# A minibinder against a crotonase/enoyl-CoA hydratase family protein

We begin with a helical minibinder of 81 residues, resting its first and third helices against a crotonase/enoyl-CoA hydratase family protein from Gammaproteobacteria.

The target: MSIITSTEQDNVQIIQWDDGKANAVSAPLLQELNQALDQAERDKRVVLLVGRPGRFSAGFDLQVMGQGGTAMAELVVGGARLALRLMQFPTPVVMVCSGHSLAMGGLLLQVGDYRLGVSGDFKIGLNEVAIGMTMPWFGVEISRGRLQPSHFQRAVVNSEIYTPESALAAGFLDQVCAPEAIMEAAMRVSASLSQLNMAAHHATKLRVREQWAAAVRGGVRKDFGENALPL

The starting design: MTRREREQEDVRRELVRAAADVQANYNNEHADERAIALYRRGRRVGLDPAEIRFLFAVILFFLKVFGLEDIYERLRRGLRQ

In silico complex, binder last:
């Protein structure tokens, strides 16, 4: 069964992320999501990435993280490459945070162009320190570039965990919607962004994020060595 | 691989699976009992204490995130032995 289901409506590619579980960032997810992004890039469509009922993502696949070593390093580098790809994607990337989003899920929200969250009793944040992990350098640099300055250290160093409404104030989200309203709102945002000149959008996004992307790439190299990213 | 190393790997595999199930909010009805048994086995077979602490930090965090307070509290109490 596919983790990623993709449909197209006008100039929007709707990418549904649903593994039936925690929406872990896993090697199969990275493969399927990157394939859907390849299609959106070829077709120059706005990306609308939608989480599953109750969650966007709980973070990296724990079976791989428990293995450690090369398998863990390859998975985490793969996640960082996905984040960099979304950060610099040629068309607008809209995200629907459909519930909980933690760890790598909380980092992925930060690299979207417009992030909507569903209201409810959901938790959003970066729980690495809370579960005894040092935040990798690339995660520090993602968060430095996107979170509100007053929340950056609270979220990253203190593992402050947010509700959808407080996540909005912290910079994880741009809009919070009731559950019955969120997909219509997401489609409206996506349709509006699809009217932009895609070349101008992309060139401007690259200028705005030039230093941010460089810092994140530098972070990956600090985490995993100079050969972790292809040149 | 020695018998002890094989026992350690078996417990590690089961503990990682237990943590993954909680992360996915799957089969959590008896997650505390399962986790406590694996904790005790892991200590008996000499599994790395740092790995045990990490995987249990993950389990406890997600039990709390998903609002499974009774299971969370029972697990916390069981681990204090």
């Amino acid at each position: 069964m596919s983790i990623i289901t993709s449909t197209e409506q006008d100039n929007v590619q709707i990418i549904q992320w649903d593994d039936g579980k925690a929406n872990a960032v896993s090697a199969p997810l990275l493969q399927e999501l990157n394939q859907a992004l390849d299609q959106a890039e070829r077709d120059k469509r706005v990306v609308l990435l939608v989480g599953r009922p109750g969650r966007f993502s709980a973070g990296f696949d724990l079976q791989v993280m428990g293995q450690g070593g090369t398998a863990m390093a390859e998975l985490v580098v793969g996640g960082a490459r996905l984040a960099l790809r979304l950060m610099q994607f040629p068309t607008p990337v809209v995200m629907v945070c459909s519930g909980h989003s933690l760890a790598m899920g909380g980092l992925l929200l930060q690299v979207g162009d417009y992030r909507l969250g569903v209201s409810g009793d959901f938790k959003i944040g970066l729980n690495e320190v809370a579960i005894g992990m040092t935040m990798p350098w690339f995660g520090v640099e993602i968060s430095r570039g996107r979170l509100q300055p007053s929340h950056f250290q609270r979220a990253v160093v203190n593992s402050e965990i947010y509700t959808p409404e407080s996540a909005l104030a912290a910079g994880f989200l741009d809009q919070v919607c009731a559950p019955e309203a969120i997909m219509e709102a997401a489609m409206r945002v996506s349709a509006s962004l699809s009217q932009l000149n895609m070349a101008a959008h992309h060139a401007t996004k690259l200028r705005v994020r030039e230093q941010w992307a460089a810092a994140v790439r530098g972070g990956v190299r600090k985490d995993f060595g100079e050969n972790a990213l292809p040149l | 691989m020695t018998r002890r190393e094989r026992e350690q790997e078996d417990v590690r595999r089961e503990l990682v699976r237990a943590a993954a199930d909680v992360q996915a909010n799957y089969n959590n009805e008896h997650a505390d009992e399962r986790a406590i048994a694996l904790y005790r086995r892991g200590r008996r077979v000499g599994l790395d204490p740092a790995e045990i602490r990490f995987l249990f930090a993950v389990i406890l965090f997600f039990l709390k995130v998903f609002g499974l307070e009774d299971i969370y509290e029972r697990l916390r109490r069981g681990l204090r032995q």

From helix 1, binder V16 and Q23 reach target Q63 and A58. Helix 3 lays a hydrophobic face, from F54 to F66, across target residues including L62, L102, I131 and M133. Every structure and outcome here is a computed prediction, untested by experiment. We compare each trial with the best design so far, which we call the reference.

## The loop after helix 1

Our first trial is Y26Q, replacing a loop tyrosine that has no lasting contact with the target. From what the model says, it likely enhances binding, so it becomes the reference. The glutamine hydrogen-bonds to the backbone of target G20, which probably helps anchor the loop.

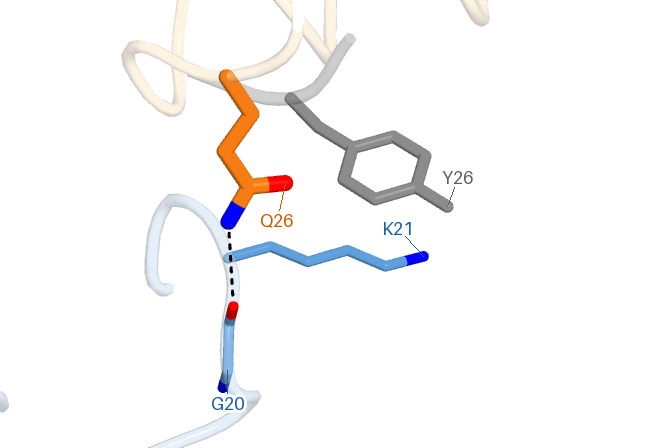
Y26Q, with the old side chain in gray, the new one in orange, and target G20 and K21 in blue. The close-ups each come from a single predicted structure, whose polar contacts are dashed; the text goes by what most predictions agree on, which may be fewer bonds.

## The hydrophobic face of helix 3

Next, A57V enlarges an alanine that rests on target I131. With this replacement, the complex is expected to be less stable, and we keep alanine. Valine still meets I131, as binder F54 now does, but binder V58 leaves target L62. The branched side chain may shift how the helix sits.

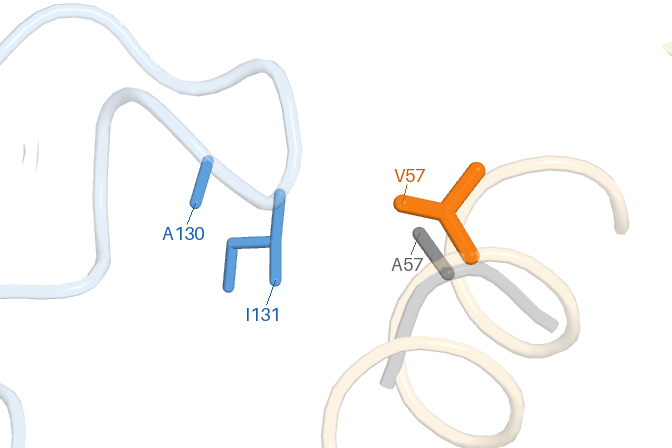
A57V beside target A130 and I131.

V16A+V65L changes two valines, one on helix 1 against target Q63, the other on helix 3 against target K123. Predicted engagement of the target intensifies, and both carry forward. Each keeps its partner, while binder R12, R13 and L55 pick up target G66, Q63 and L62, respectively, and binder F54 and F61 give up some packing. The helices seem to resettle, though we cannot credit either replacement alone.

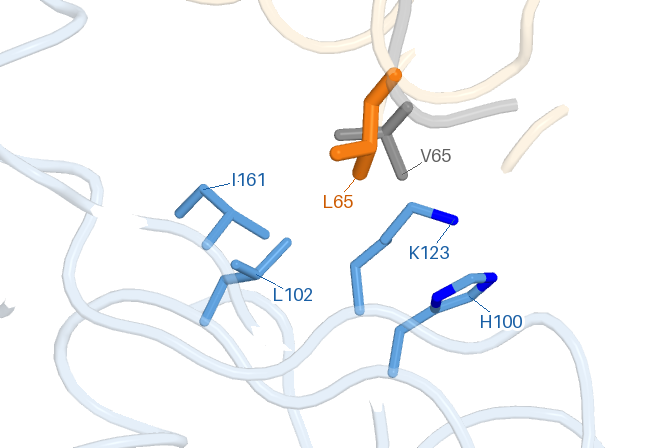
V65L among target H100, L102, K123 and I161.

Now L55A shortens the leucine lying against target L62. With it in place, the binder is predicted to fall far short of the reference. Alanine loses that contact, and binder R12, R13 and F54 lose contacts at target Q63 and G66. The spread suggests that leucine's bulk supports the surrounding structure.

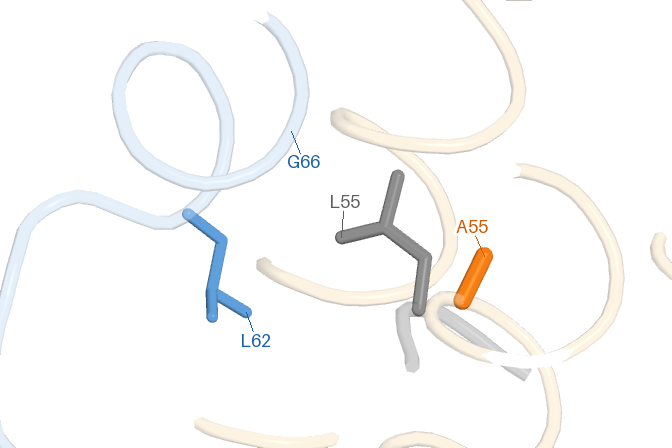
L55A near target L62 and G66.

## Along helix 1

Consider Q23E. The glutamine sits against target A22, A58 and L62, and hydrogen-bonds to target R55 and the backbone of A58. The predicted outcome is essentially no change in affinity, so glutamine stays. Glutamate keeps the packing and the backbone bond to R55 but loses the bond to A58, and binder A24 loses its bond to R55. Shape may matter most here.

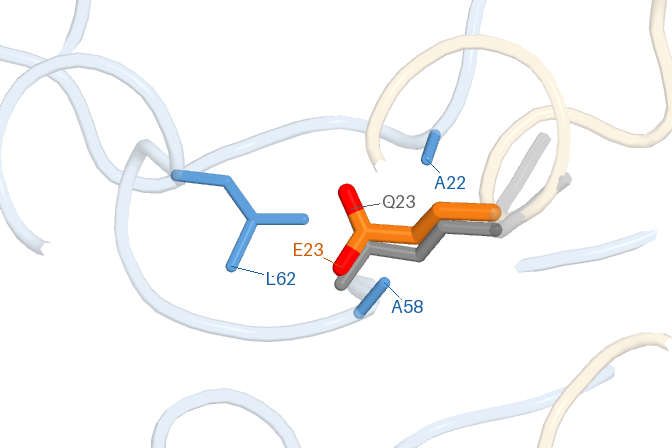
Q23E with target A22, A58 and L62.

A16S adds a hydroxyl to the alanine touching target Q63. Computed binding is flat against the reference, which stands. Serine bonds to the backbone of target L62 while binder R13 loses its bond to Q63, possibly an even trade.

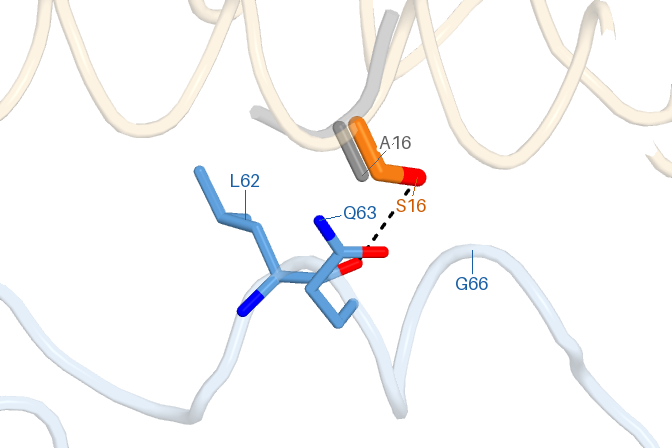
A16S beside target L62, Q63 and G66.

R13E+A19M replaces an arginine whose backbone bonds to target Q63 and an alanine that only grazes target L62. The model says the pair likely diminishes binding greatly. Methionine settles against L62, but the glutamate holds no contact, and binder R12, A24 and F54 lose packing. Crowding or the reversed charge could be responsible.

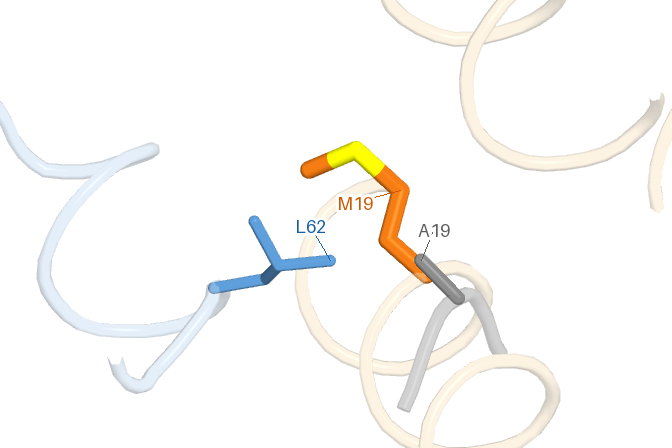
A19M next to target L62.

## Across both helices

F54P+F66R exchanges two phenylalanines on helix 3, the first against target M65, G66 and M133, the second against target H100. Assuming the binder acquires both, the modelled complex is far less stable. Proline merely brushes target I131 and M133, arginine lands near the positive target R55, and helix 1 loses contacts too. Helix distortion, lost aromatic packing and charge repulsion are all plausible causes.

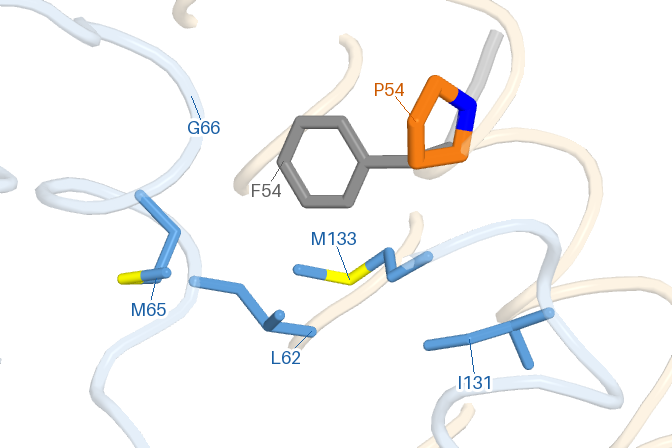
F54P with target L62, M65, G66, I131 and M133.

In R17S+E51D, the helix 1 arginine just reaches target Q63, and the helix 3 glutamate has no regular partner. Predicted engagement persists about unchanged, so neither is kept. Serine and aspartate are similarly uninvolved, which may explain the tie. Binder L55 slips off target L62, suggesting that this contact alone is not why the leucine matters.

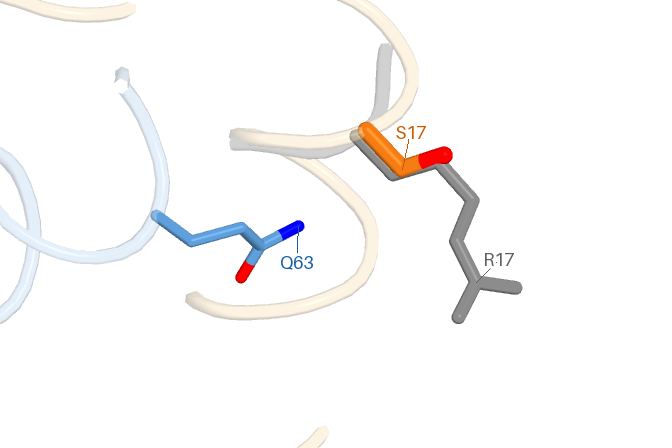
R17S near target Q63.

E51T puts threonine in place of that same unpartnered glutamate. In the prediction, this binder outperforms the reference and takes its place. Threonine fits against target G66, and binder R12 gains hydrogen bonds to target Q63 and packing on Q67, although binder F54, L55 and V58 shed contacts. A compact, uncharged side chain probably suits the exposed backbone at a glycine better than either acid does.

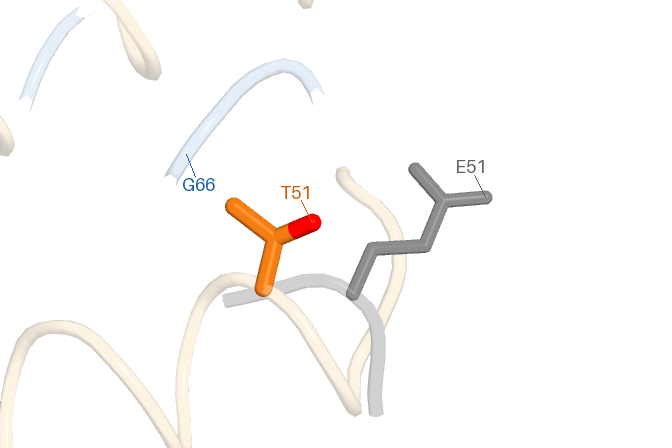
E51T beside target G66.

A16T+A19L+A24I enlarges three alanines on helix 1. The first touches target Q63, the second skims target L62, and the third meets target K21 and A22, with a backbone bond to R55. The prediction is a large loss of affinity. Threonine keeps Q63, leucine finds no stable partner, and isoleucine trades the R55 bond for packing. Binder R12 also lets go of target Q63 and Q67. The combined bulk may displace the helix.

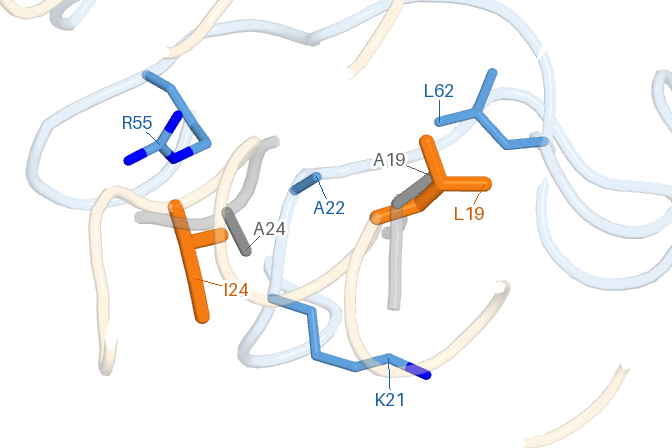
A24I and A19L with target K21, A22, R55 and L62.

Back on helix 3, F61Y adds a hydroxyl to the ring lying on target N127, A130, I131 and I161. Modelled binding is level with the reference, and phenylalanine stays. Tyrosine keeps all those partners except I161, so the ring seems to do the work.

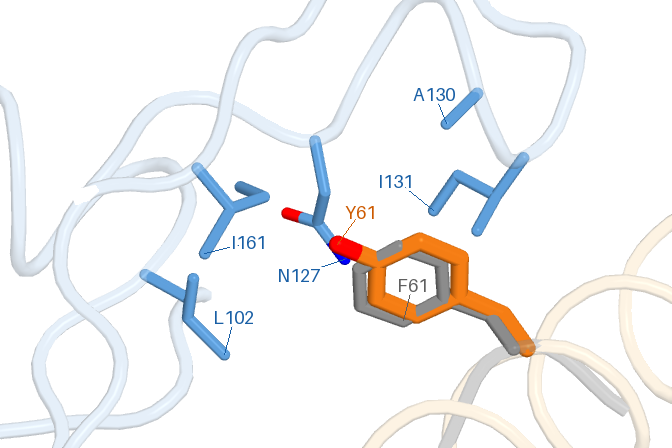
F61Y among target L102, N127, A130, I131 and I161.

A19R changes only the helix 1 alanine at the fringe of target L62. By the model's account, it likely weakens binding severely. The binder can no longer be placed reliably, so we have no contacts to interpret. Still, every variant with a larger residue here fares badly, which suggests limited room.

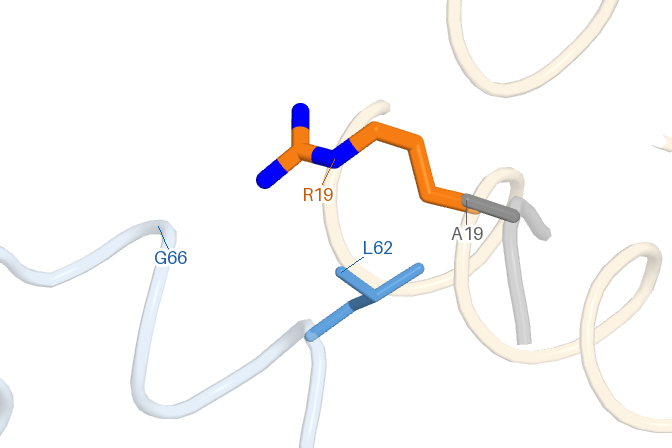
A19R near target L62 and G66.

L65F puts a ring where the helix 3 leucine meets target K123. Given this replacement, the complex is expected to be about as stable as before, and we retain leucine. Phenylalanine touches target H100, L102 and K123 and adds a backbone bond to K123, but binder F61 loses target I161, perhaps cancelling the benefit.

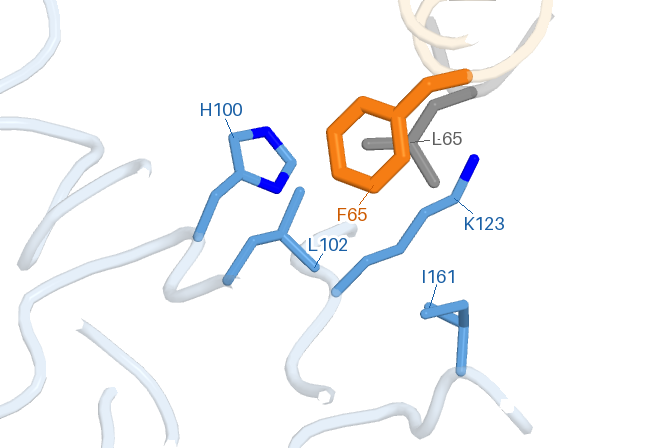
L65F among target H100, L102, K123 and I161.

## Helix 1 and its adjoining loop

R17D+N25G+N28T replaces the arginine just within reach of target Q63, a loop asparagine grazing target R55, and another with no settled contact. Computed engagement intensifies, and all three enter the reference. Aspartate hydrogen-bonds to Q63, while the loop residues gain no partners. Binder D21 forms a salt bridge with target K21, and binder R13 and A16 add packing, though Q23 leaves target A22. The new polar contacts may help, as may a reshaped loop; this trial cannot separate them.

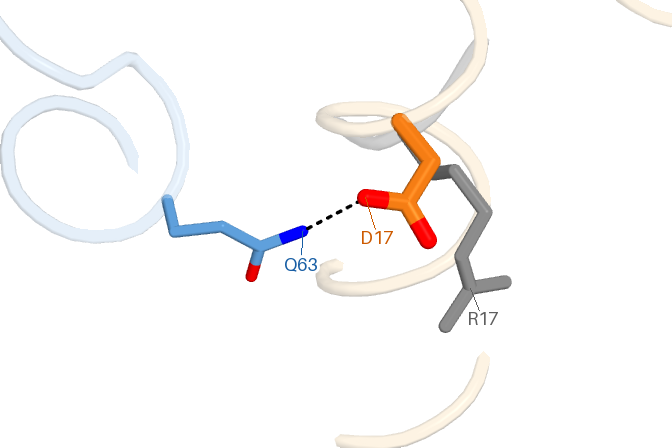
R17D beside target Q63.

A24D puts a charge on the alanine that touches target K21 and A22 and bonds through its backbone to target R55. Predicted binding is down against the reference. Aspartate makes salt bridges with target R52 and R55 and bonds to the backbone of A22, yet binder D21, Q26 and L65 lose target K21, G20 and L102, respectively. The new pairs may not repay those losses and the cost of stripping water from a charge.

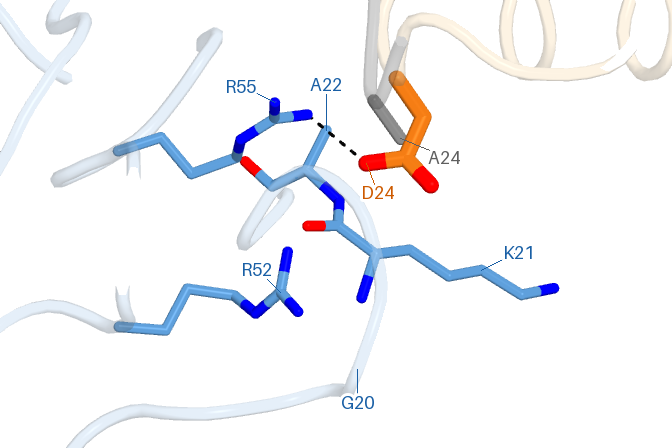
A24D with target G20, K21, A22, R52 and R55.

## The whole interface

The best design overall carries V16A+R17D+N25G+Y26Q+N28T+E51T+V65L. It ranks far above the start, and its interface is predicted with confidence.

Its sequence: MTRREREQEDVRRELADAAADVQAGQNTEHADERAIALYRRGRRVGLDPATIRFLFAVILFFLKLFGLEDIYERLRRGLRQ

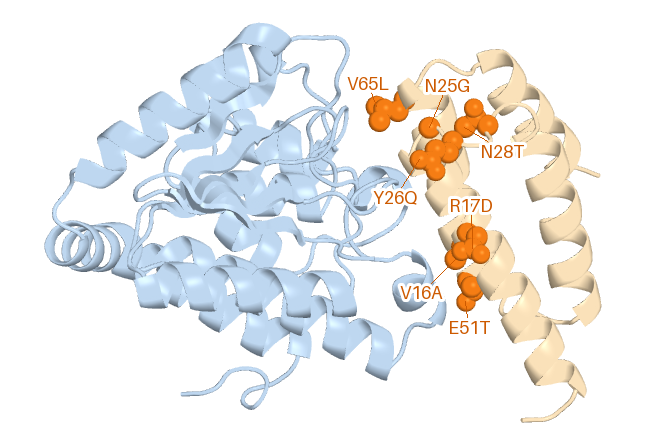
The final complex, with the target pale blue, the binder pale orange, and side chains that differ from the start as orange spheres.

So what does this target want? On helix 3, the predictions favor a hydrophobic face: binder F54 and V58 around target L62, an aromatic ring at 61 over target I131, and binder F62 and F66 on target L102 and H100. They prefer threonine at binder position 51, leucine at 55 and alanine at 57, and accept leucine or phenylalanine at 65.

On helix 1 and its loop, they favor small residues at 16, 19 and 24, surrounded by polar contacts: binder R12 and D17 to target Q63, binder D21 to target K21, and binder Q26 to the backbone of target G20. Either glutamine or glutamate serves at binder position 23.

They disfavor added bulk at binder positions 19 and 57, aspartate at 24, trimming L55 to alanine, and exchanging F54 and F66 together for proline and arginine.